# A minibinder against an Actinomycetes STAS domain-containing protein

The starting design was a helical minibinder of 89 residues that lay across loops and helices of its target, a STAS domain-containing protein from Actinomycetes. All structures and outcomes here were computed, with no measured affinities behind them.

Target sequence: MHFTMRIDGTAARVTVHGDIDYTTLPTLRAAAAGLPPQVTELVWDLHDARFMDVAGLHLLFEQPSQGGSPRKTTVTNLAPQPLRLLVLATEVNPALELADLLPDTPPAASLDD

Starting design: SESEKEIDKKVELVYKILSKKSIEEVHKLIKKIKNDEEYANSVKGNIFLIIIDLYIEYKNGIISLEQFKKLVRKFLKYLTEEDIEKFLG

Co-folded model of the target and the binder:
């Protein structure tokens, strides 16, 4: 697993290449934690992450611990398995809201179910 | 209720089967799901993935046995006893 990052003004896009699991989670958390303070929008681009386990749920739903600068986190380009996992987890746990991760205009992959 | 008794039975069956496996055998089940794209995309495949990850969290001390059973219970309405025995057994 590796990631690429593009920062354009206040928006960051982190593209994950490979599986999201408990062995890769710390690296991805560090990438998000290292974003500059002017970044108010984070997009996880998962088009090349074909597999995700429960570690991915922790990554996507965790909130920044800093209260000074709200950051909106969204996910895009979900492959079939990560999408199914997200839908199932959010159906059985109402504290998790899938709509909070979707962009204002949802991509087709995130509406696949 | 009888529905609650059926779910309780499934929770104990899941734990009974998984607790007989080494941690290496448990990780092998994740690979089995991952290597079968059709199953990995299925509802049942993803439910088993969640159950297995919760069991690993329990074995690693992240959650207690009681927390494991409580969380697993939420997903067992999607599985029969046959499903559990066939995939985990």
């Amino acid at each position: 697993m590796h990631f690429t990052m593009r920062i354009d003004g206040t928006a960051a896009r982190v593209t994950v290449h490979g599986d999201i699991d408990y062995t890769t989670l710390p690296t991805l958390r560090a990438a998000a934690a290292g974003l500059p303070p002017q970044v108010t929008e984070l997009v996880w681009d998962l088009h090349d992450a074909r597999f995700m386990d429960v570690a991915g749920l922790h990554l996507l739903f965790e909130q920044p611990s800093q209260g000074g600068s709200p950051r909106k986190t969204t996910v895009t380009n979900l492959a079939p398995q990560p999408l199914r996992l997200l839908v199932l987890a959010t159906e059985v746990n109402p504290a998790l809201e899938l709509a909070d991760l979707l962009p204002d205009t949802p991509p087709a992959a995130s509406l696949d179910d | 209720s009888e529905s609650e008794k059926e779910i309780d039975k499934k929770v104990e069956l899941v734990y009974k089967i998984l607790s007989k496996k080494s941690i290496e055998e448990v990780h092998k089940l994740i690979k089995k799901i991952k290597n079968d794209e059709e199953y990995a995309n299925s509802v049942k495949g993803n439910i088993f993935l969640i159950i297995i990850d919760l069991y690993i969290e329990y074995k690693n001390g992240i959650i207690s046995l009681e927390q494991f059973k409580k969380l697993v219970r939420k997903f067992l309405k999607y599985l029969t006893e046959e499903d559990i025995e066939k995939f985990l057994g």

Binder helix 3 formed the middle of the interface. Val43 rested on target Arg84 and Leu88, Leu49 on target Phe51 and Asp53, and Ile50 on target Leu85. Binder Asn46 hydrogen-bonded to target Gln81, binder Asp53 to the backbone of target Val54, and binder Glu57 to target Tyr22 and His58. On one flank, helix 2 and the following loop met target Asp19, Arg50, Phe51, Gln81 and Arg84. On the other, helix 4 covered target Val92.

Each mutant carried one binder edit and was compared with the parent, the best design up to that point.

## Helices 3 and 4

Changing valine 43 to isoleucine left predicted affinity about the same, and the parent was kept. Isoleucine lay against target Arg84 and Leu88 just as valine had, while binder Asn46 added a contact with target Leu85. The site apparently had room for a slightly larger branched hydrocarbon but gained little from it.

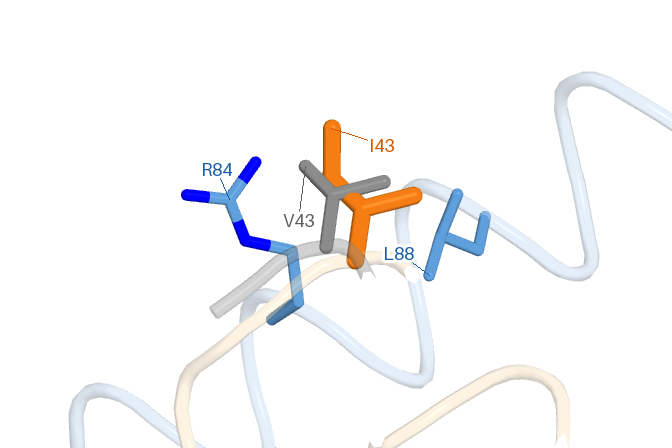
Valine 43 to isoleucine, with the old side chain in gray, the new one in orange, and target Arg84 and Leu88 in blue. In every panel, a dashed line is a polar contact in that particular model; the discussion ignores those that don't recur across predictions.

The edit of tyrosine 78 to valine was predicted to impair binding. Tyrosine had only grazed target Glu91, and valine made no lasting contact. Helix 3 gained packing on target Leu85 and Leu88 but lost it on target Asp53, which suggests that the large ring helped set how the binder sat.

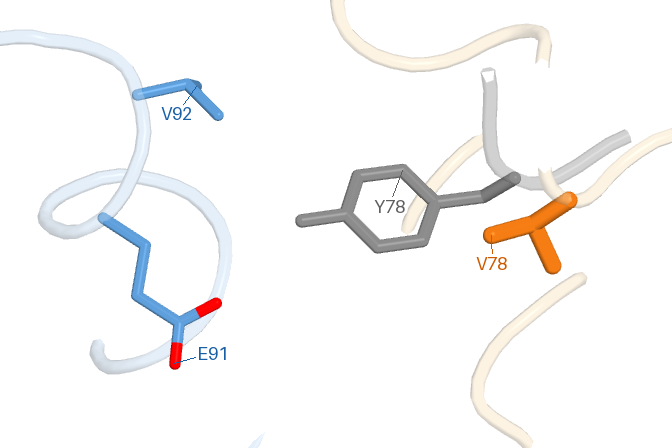
Tyrosine 78 to valine, near target Glu91 and Val92.

The glutamate 57 to glutamine mutant ranked level with the parent and was not adopted. Hydrogen bonds to target Tyr22 and His58 gave way to a faint contact with His58. Elsewhere, links to target Arg50 and the Gln81 backbone were lost, while packing on target Phe51 and Leu85 grew, perhaps in compensation. A negative charge at position 57 seemed dispensable.

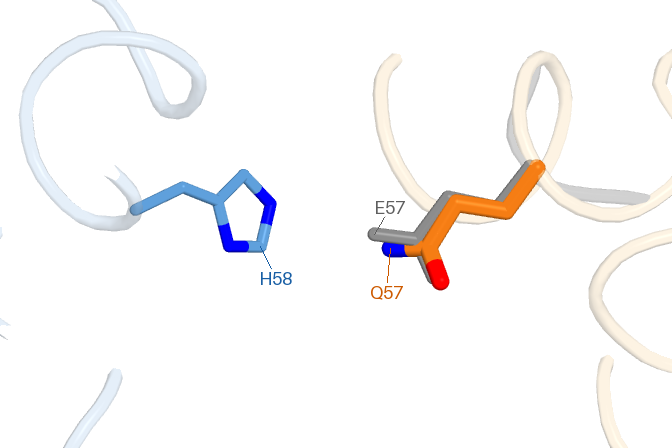
Glutamate 57 to glutamine beside target His58, with the old binder laid onto the new pose.

## Helix 2 and the adjoining loop

Predicted affinity decreased sharply on changing serine 42 to alanine. Serine had merely brushed target Arg84, yet the mutant could not be placed on the target with confidence. So slight a contact does not explain the loss, though the hydroxyl may have supported the loop leading into helix 3.

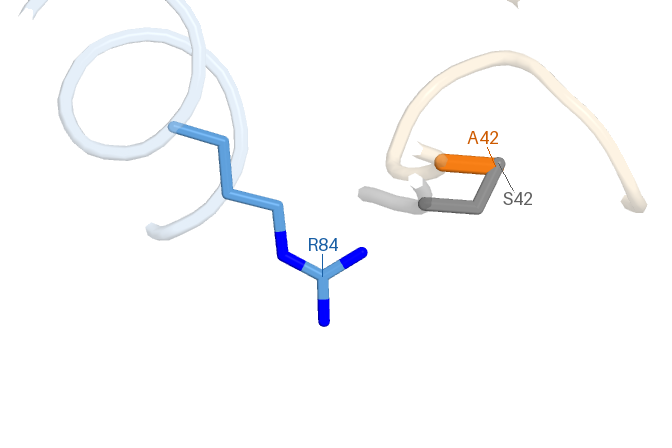
Serine 42 to alanine, next to target Arg84.

The lysine 34 to phenylalanine mutant was expected to be a much weaker binder. Lysine had formed a salt bridge with target Asp19 while lying against target Phe51, and no reliable pose emerged without it. An aromatic ring might suit Phe51, but it cannot pair with a carboxylate, and its bulk may also have been hard to fit.

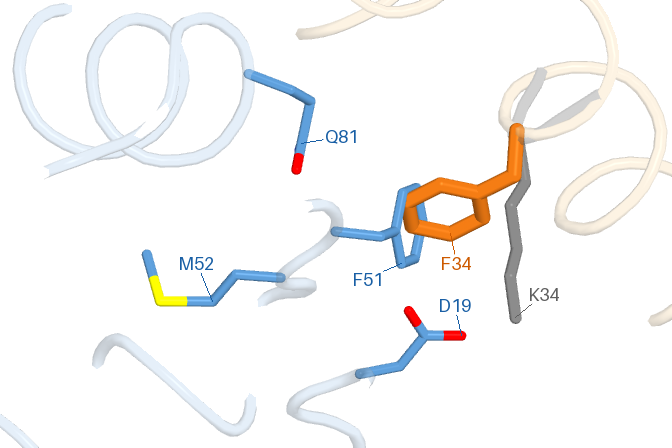
Lysine 34 to phenylalanine, laid onto the parent's pose among target Asp19, Phe51, Met52 and Gln81.

Changing asparagine 41 to histidine gave a mutant that ranked far lower. Asparagine had hydrogen-bonded to the backbone of target Gln81, and its own backbone had bonded to target Arg84. With histidine, the binder's placement became uncertain. The larger ring probably could not reproduce the geometry of the small amide.

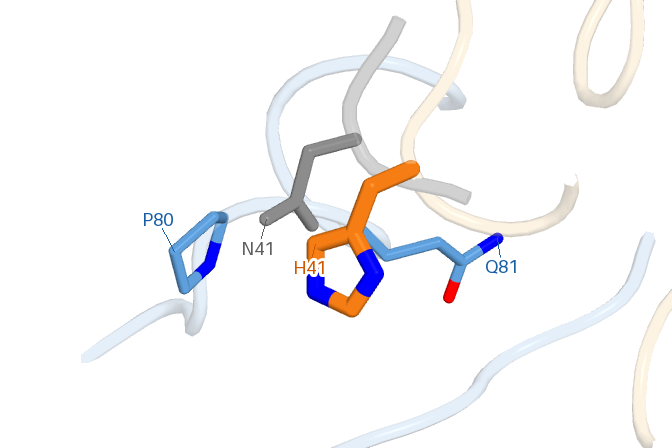
Asparagine 41 to histidine, by target Pro80 and Gln81.

## Along helix 3 and its flanks

The glutamate 57 to aspartate mutant was far inferior by the score. Aspartate kept the charge but lost the hydrogen bonds to target Tyr22 and His58, only skimming the latter, and helix 3 lost its packing on target Asp53. Glutamine had given up the same bonds at no cost, so side-chain length appeared to matter more than charge or those bonds alone.

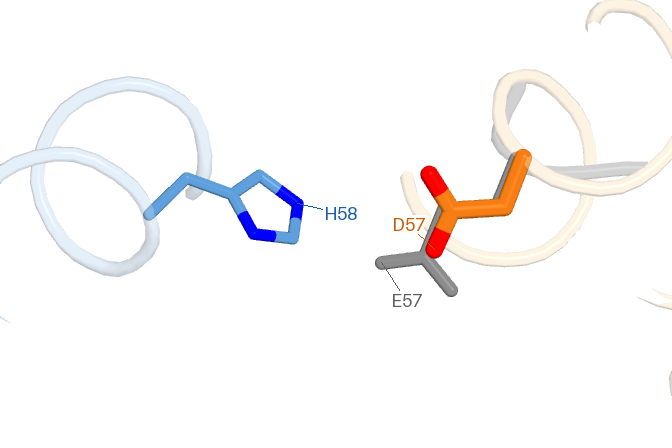
Glutamate 57 to aspartate near target His58, with the old binder superimposed on the new pose.

Editing isoleucine 47 to arginine was predicted to impair binding severely. Isoleucine had scarcely reached target Leu88, whereas arginine pressed against it, as did binder Ile50. These added contacts do not account for the result. One possibility is that a long, charged side chain was costly to hold beside a hydrophobic leucine.

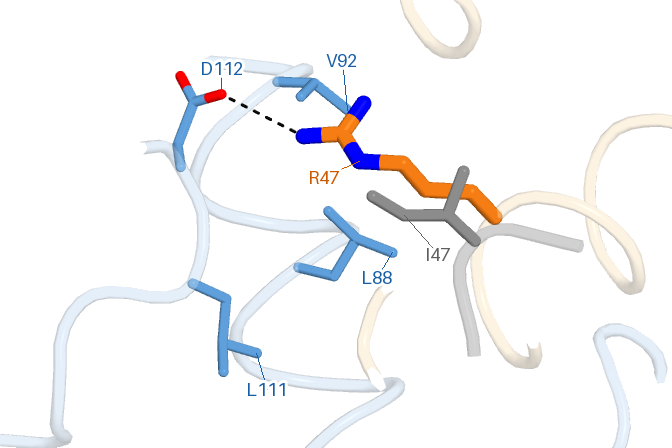
Isoleucine 47 to arginine, with target Leu88, Val92, Leu111 and Asp112.

With the change of asparagine 46 to alanine, predicted affinity decreased. Alanine still touched target Arg84 but could not hydrogen-bond to target Gln81, and the salt bridge from binder Glu37 to target Arg50 also disappeared. New packing elsewhere on target Tyr22, Leu85 and Leu88 apparently did not make up for the missing amide.

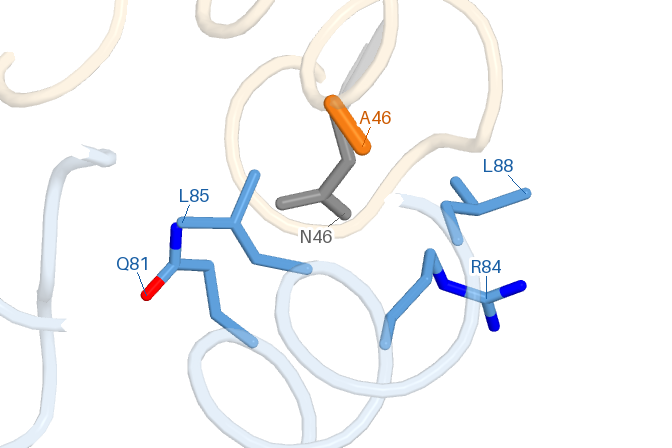
Asparagine 46 to alanine, facing target Gln81, Arg84, Leu85 and Leu88.

The alanine 40 to histidine mutant ranked far below the parent. Alanine had made only marginal contact with target Gln81, and histidine left the complex without a dependable arrangement. This part of the loop may have had space for a methyl group but not for a ring.

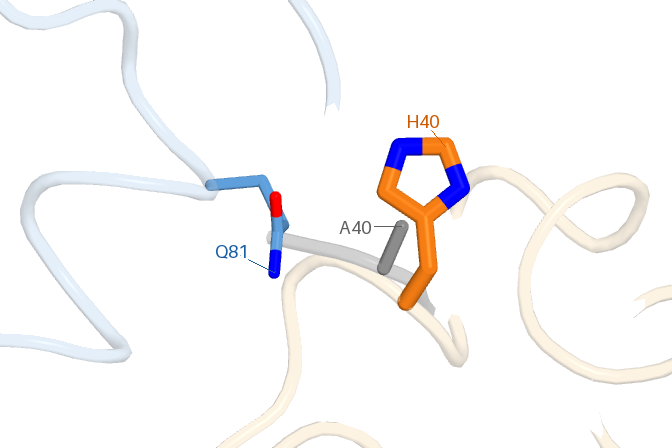
Alanine 40 to histidine, beside target Gln81.

Changing valine 43 to lysine was expected to make a much weaker binder. Valine's packing on target Arg84 and Leu88 dwindled to glancing contact, and the binder lost its salt bridge to target Arg50 and its hydrogen bond to target Tyr22. Since isoleucine had been tolerated, the likely problem was a positive charge placed beside an arginine on a site suited to hydrocarbon.

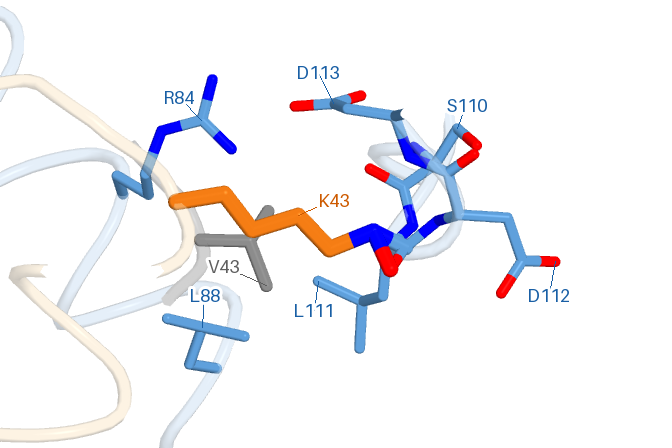
Valine 43 to lysine, with target Arg84, Leu88 and the stretch from Ser110 to Asp113.

A large decrease in predicted affinity followed the edit of glutamate 57 to alanine. A methyl group could not supply the bonds to target Tyr22 and His58, and the mutant had no convincing bound pose. Together with glutamine and aspartate, this pointed to a need for a polar side chain with glutamate's reach.

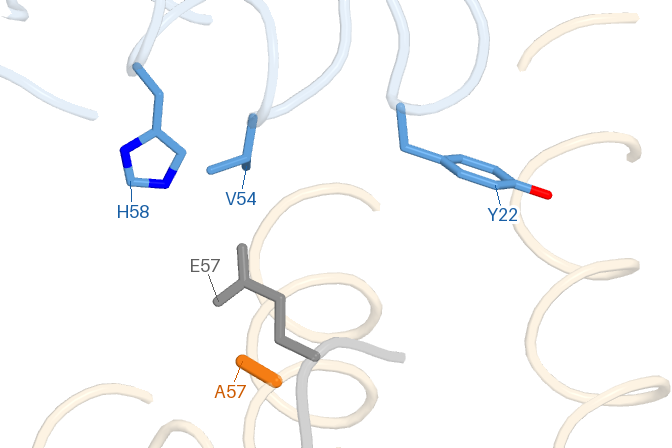
Glutamate 57 to alanine, opposite target Tyr22, Val54 and His58.

The tyrosine 78 to leucine mutant was inferior by the score. The light touch on target Glu91 vanished, and binder Leu49 and Asp53 again came away from target Asp53. Leucine thus behaved much like valine, implying that aliphatic bulk could not stand in for tyrosine's ring or hydroxyl.

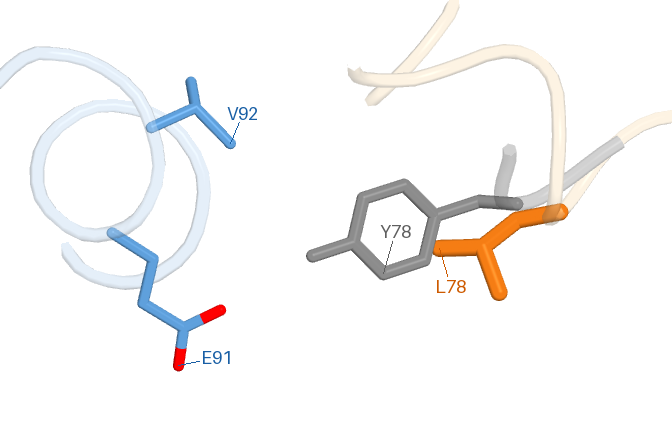
Tyrosine 78 to leucine, near target Glu91 and Val92.

Changing leucine 49 to lysine was predicted to impair binding greatly. Lysine retained the contacts with target Phe51 and Asp53, although the backbone of binder Asn41 lost its bond to target Arg84. No salt bridge formed with the nearby target Asp53, so the charge may have been partly buried against Phe51 without a partner.

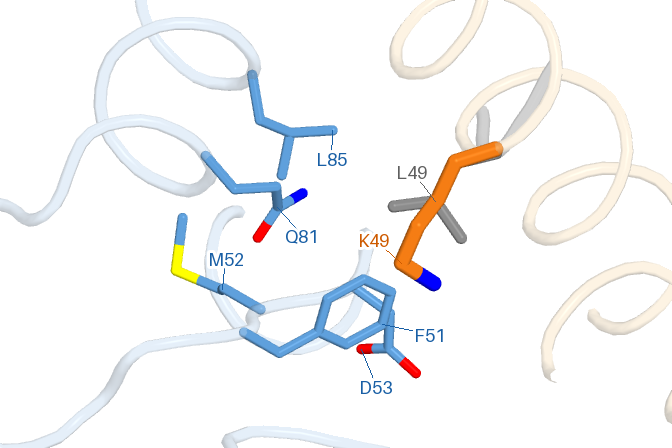
Leucine 49 to lysine, among target Phe51, Met52, Asp53, Gln81 and Leu85.

The serine 42 to leucine mutant ranked far lower than the parent. Where serine had sat at the edge of target Arg84, leucine yielded no trustworthy pose. A small and a large nonpolar replacement had now fared alike, consistent with a role for the hydroxyl in shaping the loop.

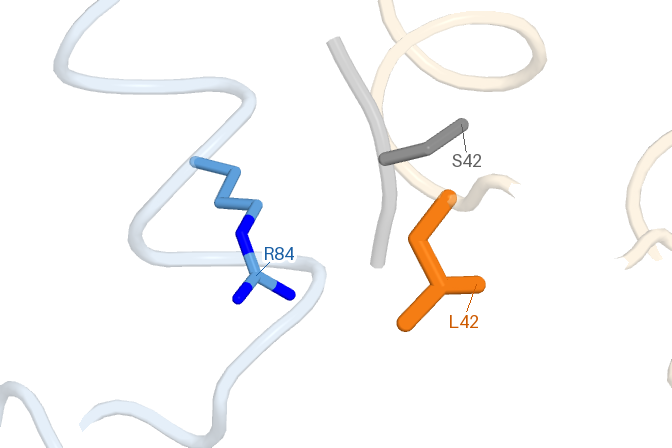
Serine 42 to leucine, next to target Arg84.

## Helix 4 and the target's Leu88 and Val92 patch

The edit of glutamine 67 to glutamate was predicted to improve binding, and this mutant replaced the starting design as the parent. Neither residue made sustained contact with the target, so direct contacts do not explain the gain. The new charge might have acted within the binder, for example by steadying helix 4.

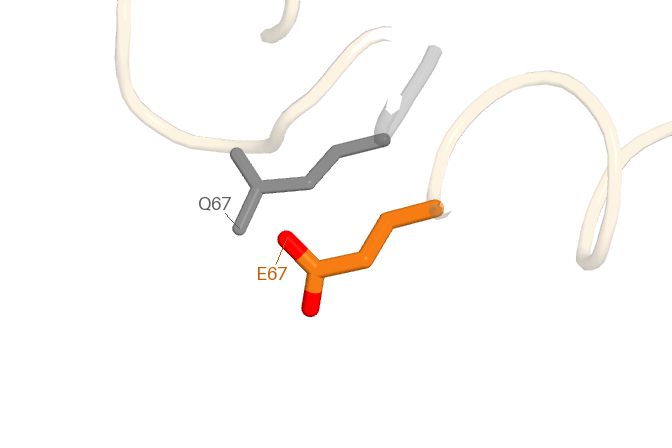
Glutamine 67 to glutamate, with no target residue close enough to be drawn.

On the parent carrying Glu67, changing lysine 74 to isoleucine decreased predicted affinity, so lysine stayed. In that parent, Lys74 both leaned on target Val92 and hydrogen-bonded to its backbone. Isoleucine preserved only the packing, and binder Tyr78 also lost a hydrogen bond to target Glu91. These polar losses probably outweighed a contact gained between binder Ile30 and target Phe51.

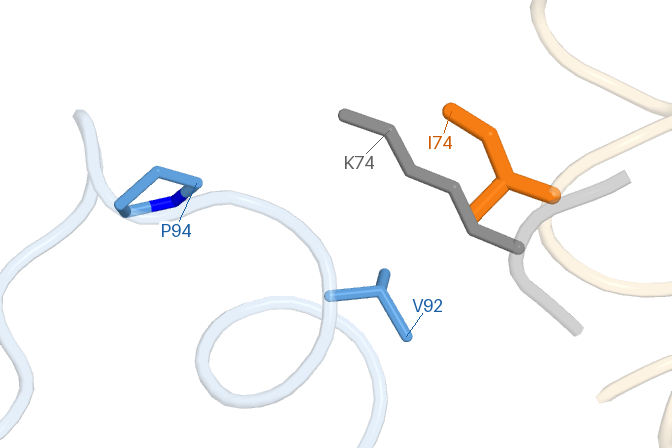
Lysine 74 to isoleucine, by target Val92 and Pro94.

The isoleucine 47 to alanine mutant, also carrying Glu67, was expected to be a stronger binder and became the parent. Like isoleucine, alanine hardly met target Leu88. Its neighbours gained contacts, however: binder Ile50 with target Val54 and Leu88, and binder Phe75 with target Leu88. Trimming position 47 may have let them settle closer, which would also fit the poor result with bulky arginine.

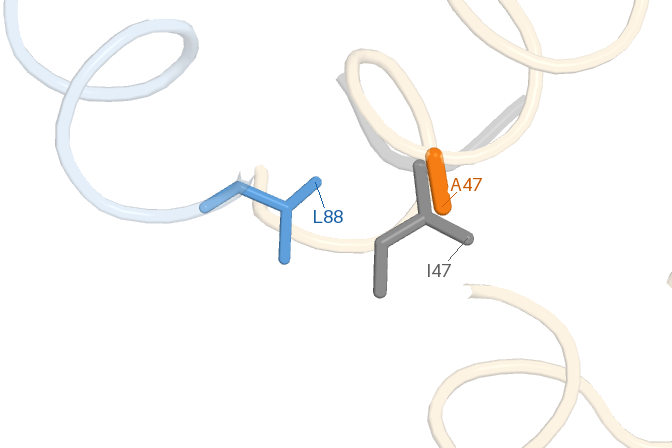
Isoleucine 47 to alanine, beside target Leu88.

## The whole interface

The best design combined glutamine 67 to glutamate with isoleucine 47 to alanine. It ranked far higher than the starting design, and its interface was predicted with confidence.

Final design: SESEKEIDKKVELVYKILSKKSIEEVHKLIKKIKNDEEYANSVKGNAFLIIIDLYIEYKNGIISLEEFKKLVRKFLKYLTEEDIEKFLG

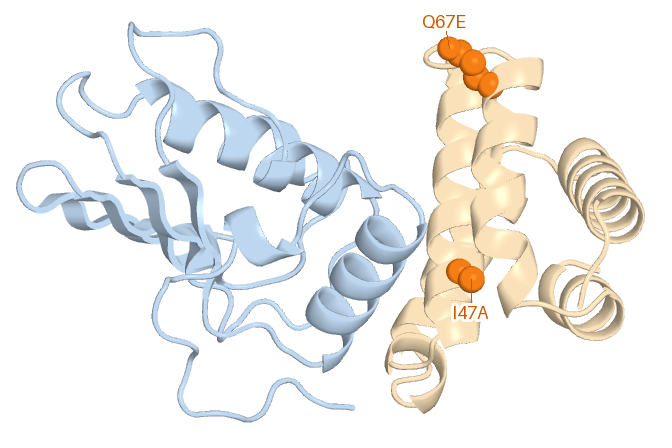
The final complex, with the target in pale blue, the binder in pale orange, and the edited side chains Ala47 and Glu67 as orange spheres.

The predictions favored a hydrophobic centre on the binder: valine or isoleucine at 43 against target Arg84, Leu49 on target Phe51, Ile50 among target Val54, Leu85 and Leu88, and Phe75 and Tyr78 over target Leu88 and Val92. Of these, Ile50 and Phe75 were never edited, so their importance rests on modelled contacts alone. A small residue was preferred at 47 and, away from the interface, glutamate at 67.

Around that centre, they favored polar side chains of matching reach: Lys34 for target Asp19, Asn41 and Asn46 for target Gln81, glutamate or glutamine at 57 near target His58, Lys74 by target Val92, and the Tyr78 hydroxyl toward target Glu91. The binder's loop did best with Ala40 and Ser42 left alone. The changes to avoid, by these predictions, were positive charge at 43, 47 or 49, rings at 34, 40 or 41, shorter side chains at 46 or 57, and aliphatic replacements at 42, 74 or 78.